Client: The target is a MarR-type helix-turn-helix protein from Actinomycetes: MCQGGAVSDDDLPFLLLAAGNAVVESVQSAMQAHGFEDIRPAHGFAFVRISGPGCTLVDLAEHMGMTKQSTSTLVAELERKGYVARSPHPLDGRAFLIQLTERGVAATVAATEATSGVVRRWRRELGAGHVEALTADLRVIAREGRVRPTW

The starting binder is this nanobody: EVQLQASGGGFVQPGGSLRLSCAASGATFSNSIPGWFRQAPGKEREFVSAINGDDPNTHYYADSVKGRFTISRDNSKNTVYLQMNSLRAEDTATYYCAWLQFGDYGGGKLYWGQGTQVTVSS

Computed backbone of the complex, before any changes:
């Protein structure tokens, strides 16, 4: 027997997906407004790994949850558009390190500001304590999940 | 709680030099990109320079400051510096230290220091 209020908990997985889509759309809009209209929102996720320690193609593929071939294509696109550059790996002459350019750093900052802006809006709407609790709960729920950019 | 203390601004003649400092507490260089932005009155905040927190030899500069500004860091003081040489009137702005710190799921947090005023005038 269906009960009115109890059905809202069964919506939670779809609400999480909807909230995720809302974040992606906000990030895309902000990136376009800052002059980064030639990259997809998922590229910001790539920049996070590329900004970390020693990023090879294999490292980036693992971070993105993509094949090595798809990742190579993505890197070539980002390099052509001036967001990343490759340099020879210091310990493996057949490998390259992928690094951000100045434009790549600017894009990373813009993406971070966009995502932070979404969270600031949620803190205003829900209260800071509720956002902190939500974050803690999502860390438990998401422990086996990975961000898999489809955008 | 990350706190950023920016200092070193001032008045200088064209062609002069200033050195900005940004001391951080609660932040680490690991998984980070600390740097500087600036904002002139009536203008948008713009990127100036950043340093890769995991590789201090990787630096980033806006085209407008390349060759004149140098970013560096001192891990023992948890501090980032911006040496500004050959200053020009268009460098007049409030300069903000920024610290981009990344989390486990790829989310970042961008921390801002208080601005420090740089004025370049004859």
């Amino acid at each position: 027997m269906c009960q009115g209020g109890a059905v809202s908990d069964d919506d939670l997985p779809f609400l999480l997906l909807a909230a995720g889509n809302a974040v992606v759309e906000s990030v895309q809009s902000a990136m376009q407004a800052h002059g980064f209209e030639d990259i997809r929102p998922a590229h910001g996720f790539a920049f996070v790994r590329i900004s970390g320690p020693g990023c090879t193609l294999v490292d980036l593929a693992e971070h993105m949850g993509m094949t090595k071939q798809s990742t190579s294509t993505l890197v070539a696109e980002l390099e052509r558009k001036g967001y990343v550059a490759r340099s020879p790996h210091p310990l493996d002459g057949r490998a390259f390190l992928i690094q951000l350019t100045e434009r790549g750093v600017a894009a990373t900052v813009a993406a971070t500001e966009a995502t932070s802006g979404v969270v600031r809006r949620w803190r205003r709407e829900l209260g800071a304590g509720h956002v902190e609790a939500l974050t803690a709960d999502l860390r438990v729920i998401a422990r086996e999940g990975r961000v898999r950019p489809t955008w | 709680e990350v706190q950023l203390q920016a200092s070193g601004g001032g008045f200088v003649q064209p062609g002069g030099s200033l050195r900005l400092s940004c001391a951080a507490s609660g932040a680490t260089f690991s998984n980070s990109i600390p740097g500087w932005f600036r904002q002139a009155p009536g203008k948008e905040r713009e990127f100036v320079s950043a340093i890769n927190g995991d590789d201090p030899n990787t630096h980033y500069y806006a085209d407008s400051v390349k060759g004149r500004f140098t970013i560096s860091r001192d891990n023992s003081k948890n501090t980032v510096y911006l040496q500004m040489n050959s200053l020009r009137a268009e460098d007049t702005a409030t300069y903000y230290c920024a610290w981009l710190q990344f989390g486990d799921y790829g989310g970042g947090k961008l921390y801002w220091g208080q601005g420090t005023q740089v004025t370049v005038s004859s």

How does it sit?

Consultant: Its framework residues F37, F47 and Y60 cover a patch around the target's helical V105 and V109. CDR2 meets target S51, P53 and Q99, while CDR3 reaches target V48, T108, T112, E113 and A142. All structures and mutation effects here are computed predictions, not measurements.

Client: Call the best design so far the reference. What does G106N in CDR3 do?

Consultant: It ranks worse. Glycine only grazes target F45 and V48, whereas asparagine rests against both and H63. The added contacts don't explain the decline.

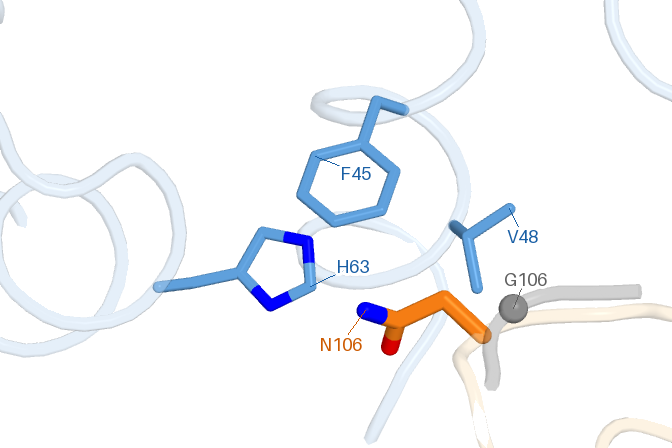
G106N beside target F45, V48 and H63, with the old side chain gray, the new orange and target residues blue. The close-ups each come from a single predicted structure, whose polar contacts are dashed; the description keeps to bonds found in a majority of the models.

Client: And G106Y?

Consultant: Predicted affinity rises, making this the reference. Tyrosine itself only brushes target V48, so the benefit may be indirect: among several shifts, binder R45 gains a salt bridge to target E113, and binder F102 reaches target S51.

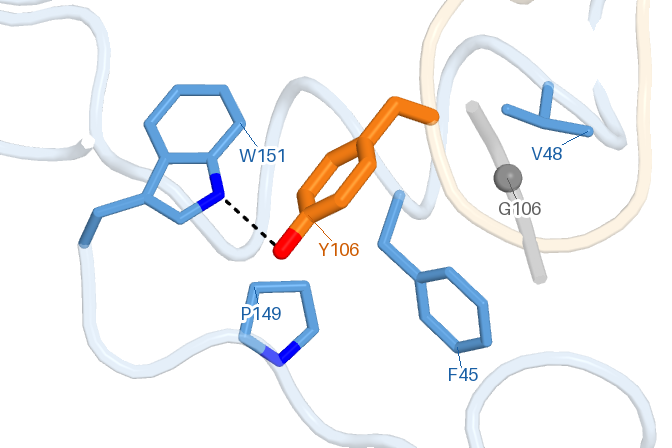
G106Y with target F45, V48, P149 and W151.

Client: What about D55N/L100K/D104R/L110V, spanning CDR2 and CDR3?

Consultant: This variant is superior by the score, and all four mutations carry forward. K100 keeps leucine's packing against target T108 and T112 and adds a hydrogen bond to T112. The smaller V110 gives up target E113, while framework W112 settles against target V109 and E113. Binder N55 and R104 make little contact, but no mutation can be credited alone.

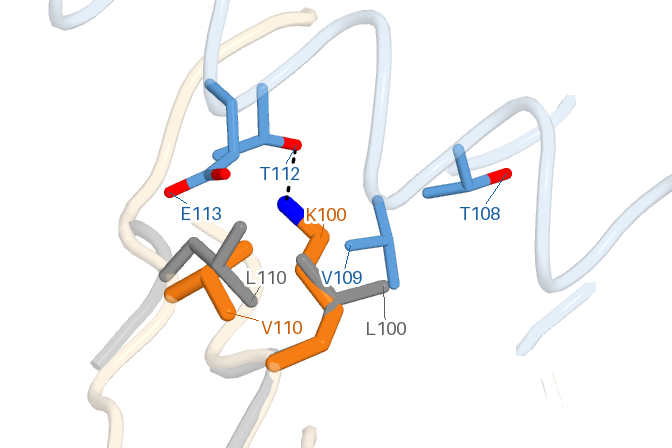
L110V and L100K with target T108, V109, T112 and E113.

Client: How does A50R/R104I/Y106L/V110A fare?

Consultant: It ranks far worse, with no reliable placement on the target. In the reference, binder Y106 now lies against target G44 and A111, and V110 against target V109 and T112. Trimming them, or crowding CDR2 with arginine near target V105, could be responsible.

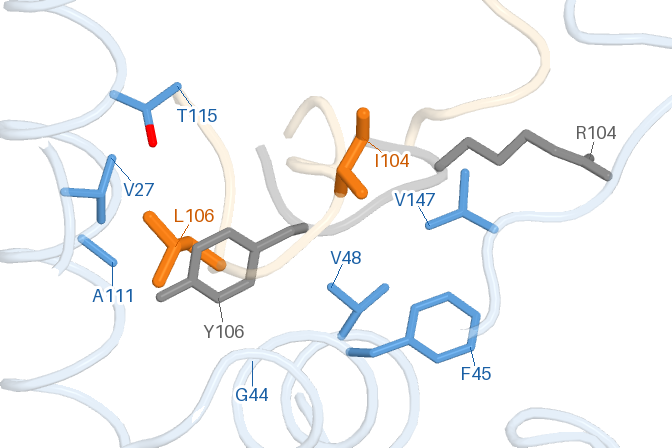
Y106L and R104I amid target G44, F45, V48 and A111.

Client: And N52S/G103L/R104K/Y106E?

Consultant: Predicted affinity falls sharply, and the binding geometry is uncertain. The mutations risk binder N52's hydrogen bond to the target S51 backbone and put a charge near nonpolar target G44 and A111, though their effects can't be separated.

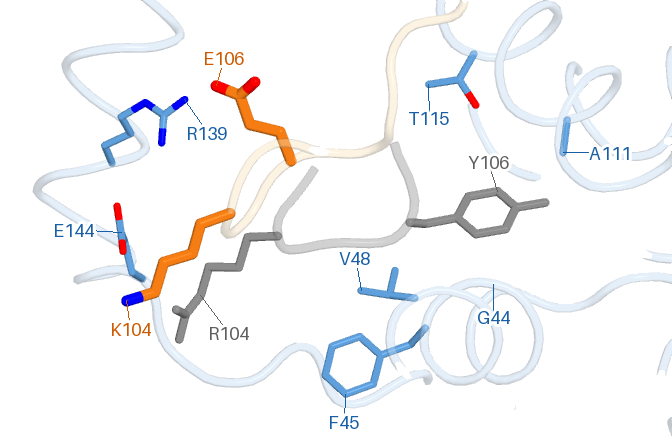
Y106E and R104K overlaid on the reference pose, near target G44, F45, A111 and E144.

Client: What happens with K109Y in CDR3?

Consultant: It is predicted to be severely damaging. Both side chains merely skim target T112, and the binder even gains contacts elsewhere, so the interface offers no clear reason.

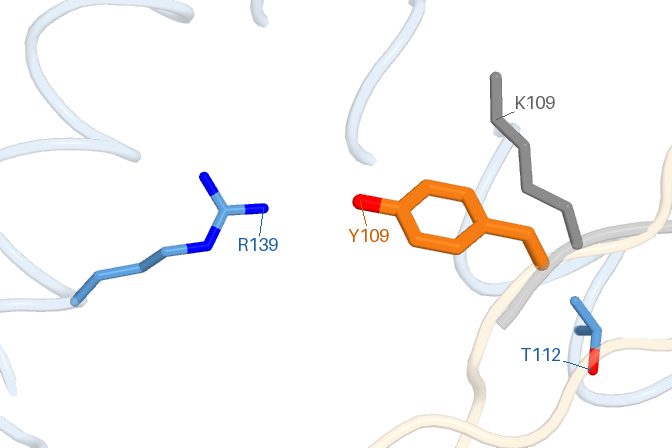
K109Y with target T112 and R139.

Client: And G108M next door?

Consultant: It is far inferior by the score and can't be placed dependably. Glycine has only glancing contact with target T112, so perhaps CDR3 needs its flexibility or small size.

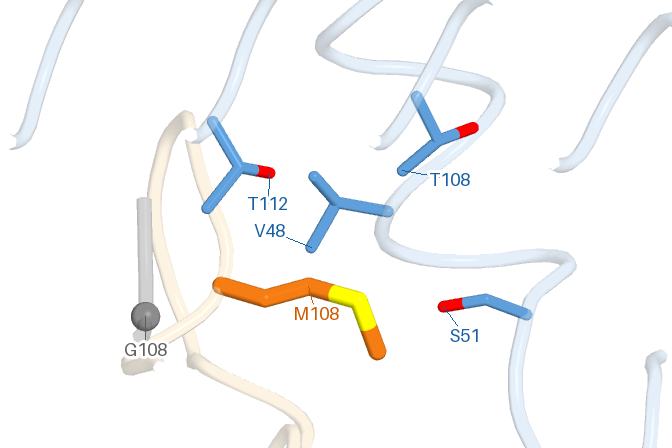
G108M with target V48, S51, T108 and T112.

Client: What does the reversal Y106G do?

Consultant: It ranks better and becomes the reference. Packing against target G44 and A111 fades, but binder R104 gains a salt bridge to target E144, and binder Y60 meets target L100. Tyrosine's value apparently depends on its neighbours: with R104 present, glycine may let the loop bring the charges together.

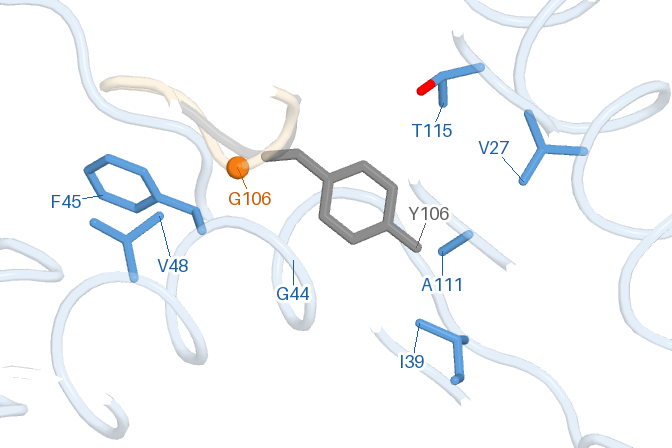
Y106G among target G44, F45, V48 and A111.

Client: How about N55T in CDR2?

Consultant: It is predicted to be tolerated, ranking about level, so the reference stays. N55 by now hydrogen-bonds to the backbone of target G52 and G54. Threonine leans on target P53 instead, possibly an even trade.

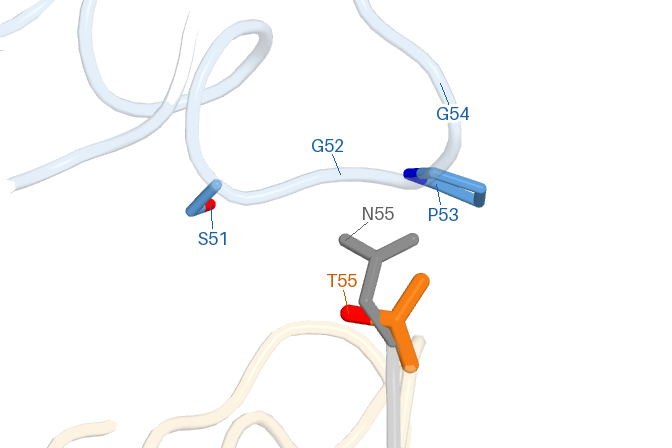
N55T with target S51, G52, P53 and G54.

Client: And F102L in CDR3?

Consultant: Predicted affinity falls steeply. The phenyl ring spans target F47, V48, S51 and T108, while leucine retains only S51. It is probably too small to fill this largely nonpolar site.

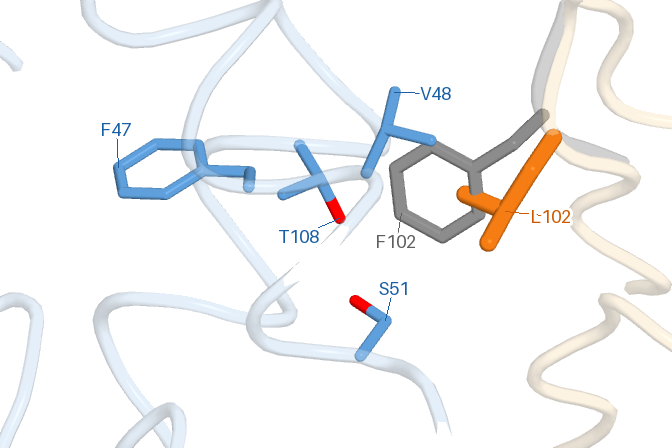
F102L with target F47, V48, S51 and T108.

Client: What comes of V110S?

Consultant: The variant ranks far worse, without a trustworthy pose. Valine sits against V109, T112 and E113 on the target helix, and a small, polar serine likely can't replace that hydrophobic cover.

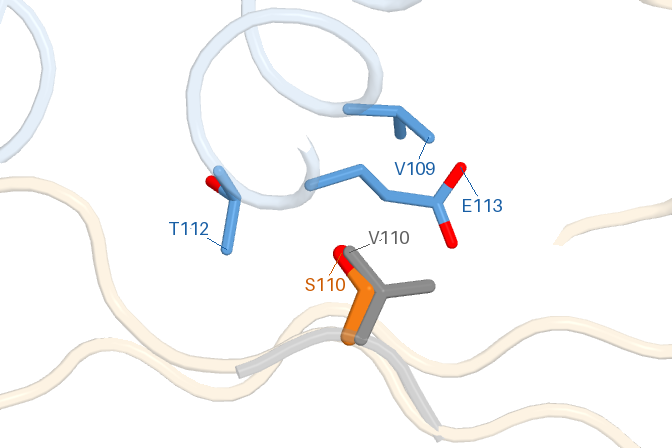
V110S overlaid on the reference pose, with target V109, T112 and E113.

Client: Back in CDR2, what about N52A?

Consultant: It is inferior by the score. Alanine touches target G52, but its methyl can't hydrogen-bond to the target S51 backbone. Binder D54 and N55 also lose contacts, suggesting that asparagine aligns its neighbours.

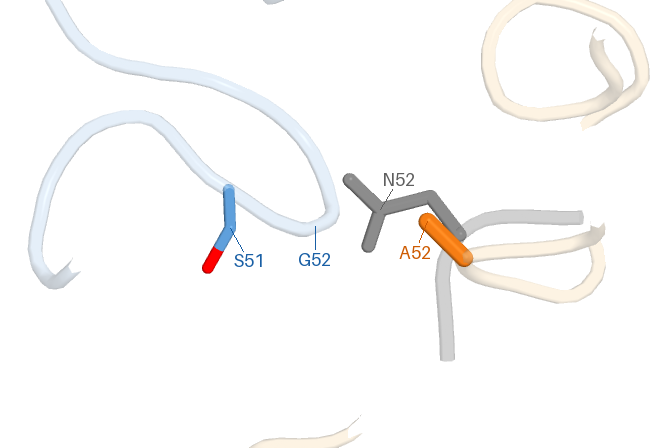
N52A with target S51 and G52.

Client: And D54G?

Consultant: That mutation is predicted to be very damaging. Aspartate nestles against target G52 and P53, which glycine hardly reaches, and binder N55 and Y61 each lose a hydrogen bond. A more flexible CDR2 may unsettle the wider interface.

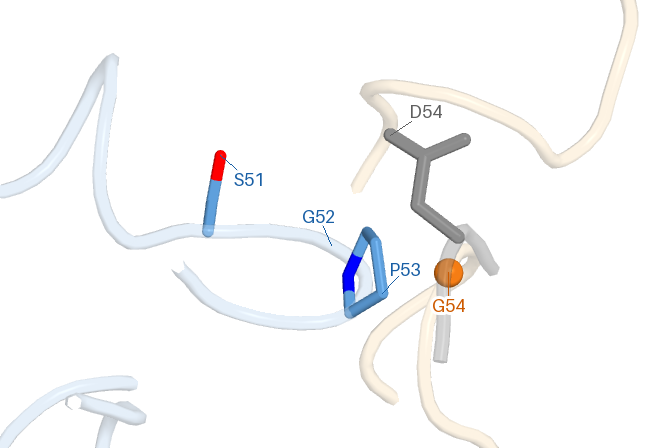
D54G with target S51, G52 and P53.

Client: How does A50W/T58P/F102W/Y105F do?

Consultant: It ranks far worse, and no convincing complex emerges. It removes the hydroxyls of binder T58 and Y105, residues that hydrogen-bond to target Q99 and the R143 backbone respectively. It also adds two bulky tryptophans, so lost bonds and crowding are both plausible.

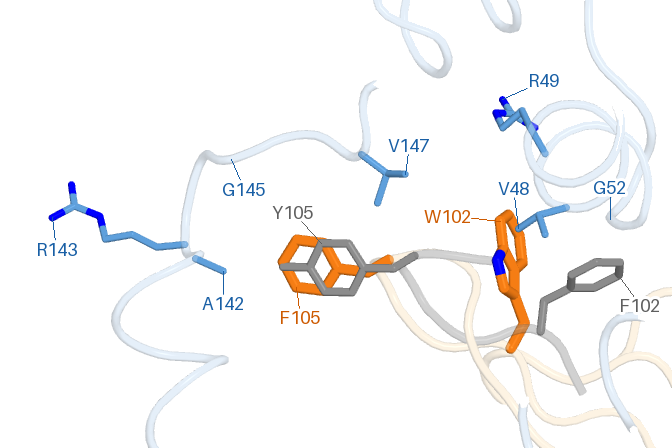
Y105F and F102W near target V48, R143 and V147.

Client: And D54Y/K100L/F102N/V110L?

Consultant: Predicted affinity falls. Binder L100 lacks the hydrogen bond to target T112, and N102 keeps only target V48. Binder Y54 extends to target S51 and L110 preserves valine's contacts, which may cushion those losses.

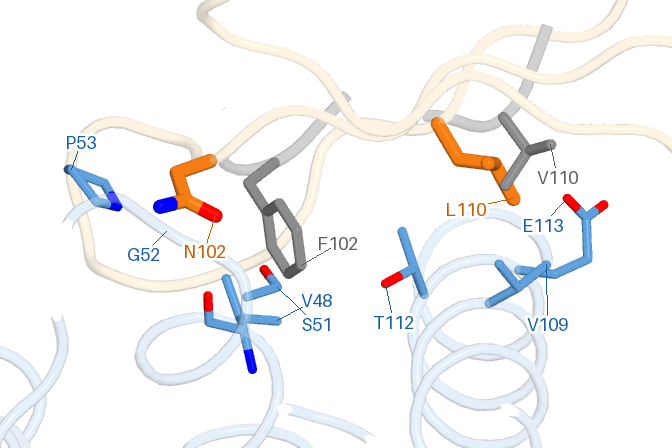
F102N and V110L with target V48, S51, V109, T112 and E113.

Client: What about N55G/K100L/G106Y/K109R?

Consultant: By the score, it is far inferior. Binder Y106 gains packing against target F45 and V48, but G55 lets go of the target loop and L100 loses the bond to target T112. Those lost hydrogen bonds may outweigh the packing, although R109, still peripheral, could also contribute.

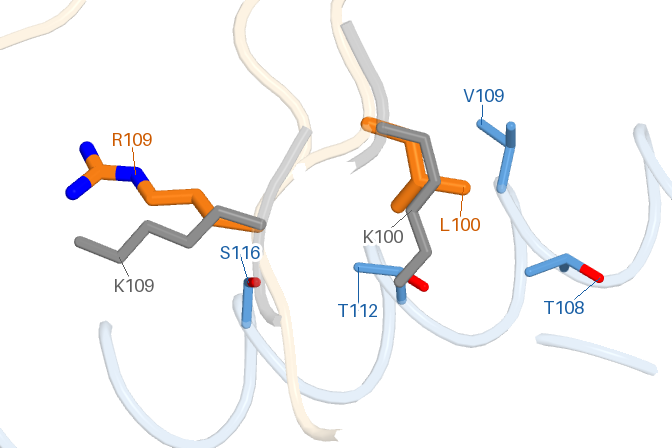
K100L and K109R with target T108, V109, T112 and S116.

Client: And H59K in CDR2?

Consultant: Predicted affinity is essentially unchanged, and the reference stands. Either residue only grazes target E102, so the added positive charge finds no salt bridge.

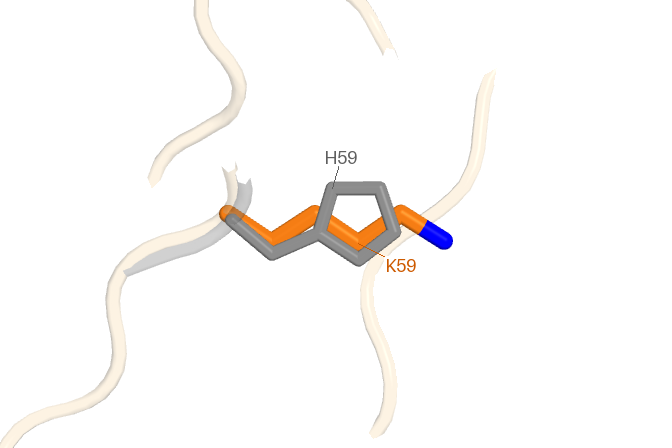
H59K, with no target residue close enough to draw.

Client: What does K100D do?

Consultant: It is predicted to be highly damaging, leaving the pose unresolved. Lysine lies along target T108 and T112 and hydrogen-bonds to the latter. Aspartate probably lacks the reach, and its negative charge may suit the site poorly.

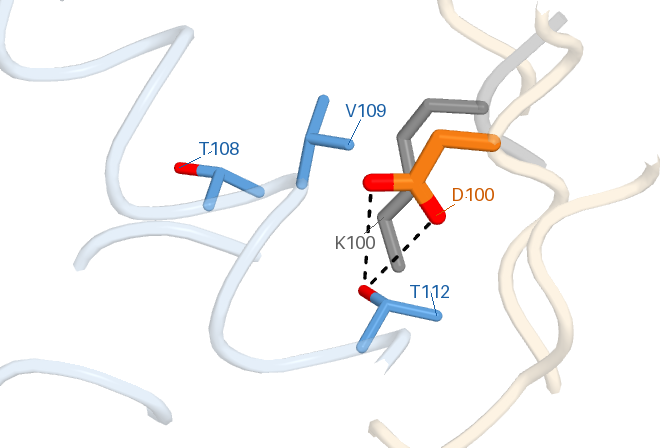
K100D with target T108, V109 and T112.

Client: Which design comes out best overall?

Consultant: The one carrying D55N/L100K/D104R/L110V, with glycine restored at 106. It ranks far better than the start, and its interface is confidently predicted.

Its sequence is: EVQLQASGGGFVQPGGSLRLSCAASGATFSNSIPGWFRQAPGKEREFVSAINGDNPNTHYYADSVKGRFTISRDNSKNTVYLQMNSLRAEDTATYYCAWKQFGRYGGGKVYWGQGTQVTVSS

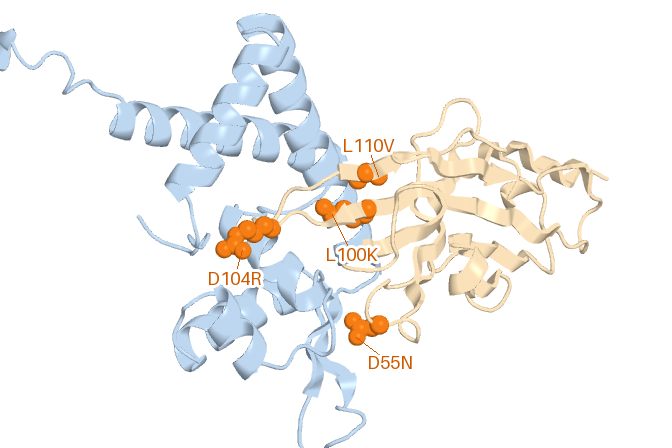
The final complex, with the target pale blue, the binder pale orange and side chains differing from the start as orange spheres.

Client: So what does this target want from a binder?

Consultant: The predictions favor hydrophobic cover along the target helix from V105 to E113, supplied by binder I33, F37, F47, Y60, V110 and W112, with phenylalanine at binder 102 beside target V48.

Around that core, they favor polar residues: binder N52, D54 and N55 along target S51 to G54, T58 at target Q99, and Y105 at the target R143 backbone. Long, basic K100 and R104 reach target T112 and E144 respectively, though neither's gain is isolated. Binder 55 accepts threonine, and 59 accepts lysine.

They argue against shrinking binder 52, 54 or 102, and against serine at 110, aspartate at 100, methionine at 108 or tyrosine at 109. In this final CDR3, glycine at 106 is preferred even though tyrosine packs more closely against the target.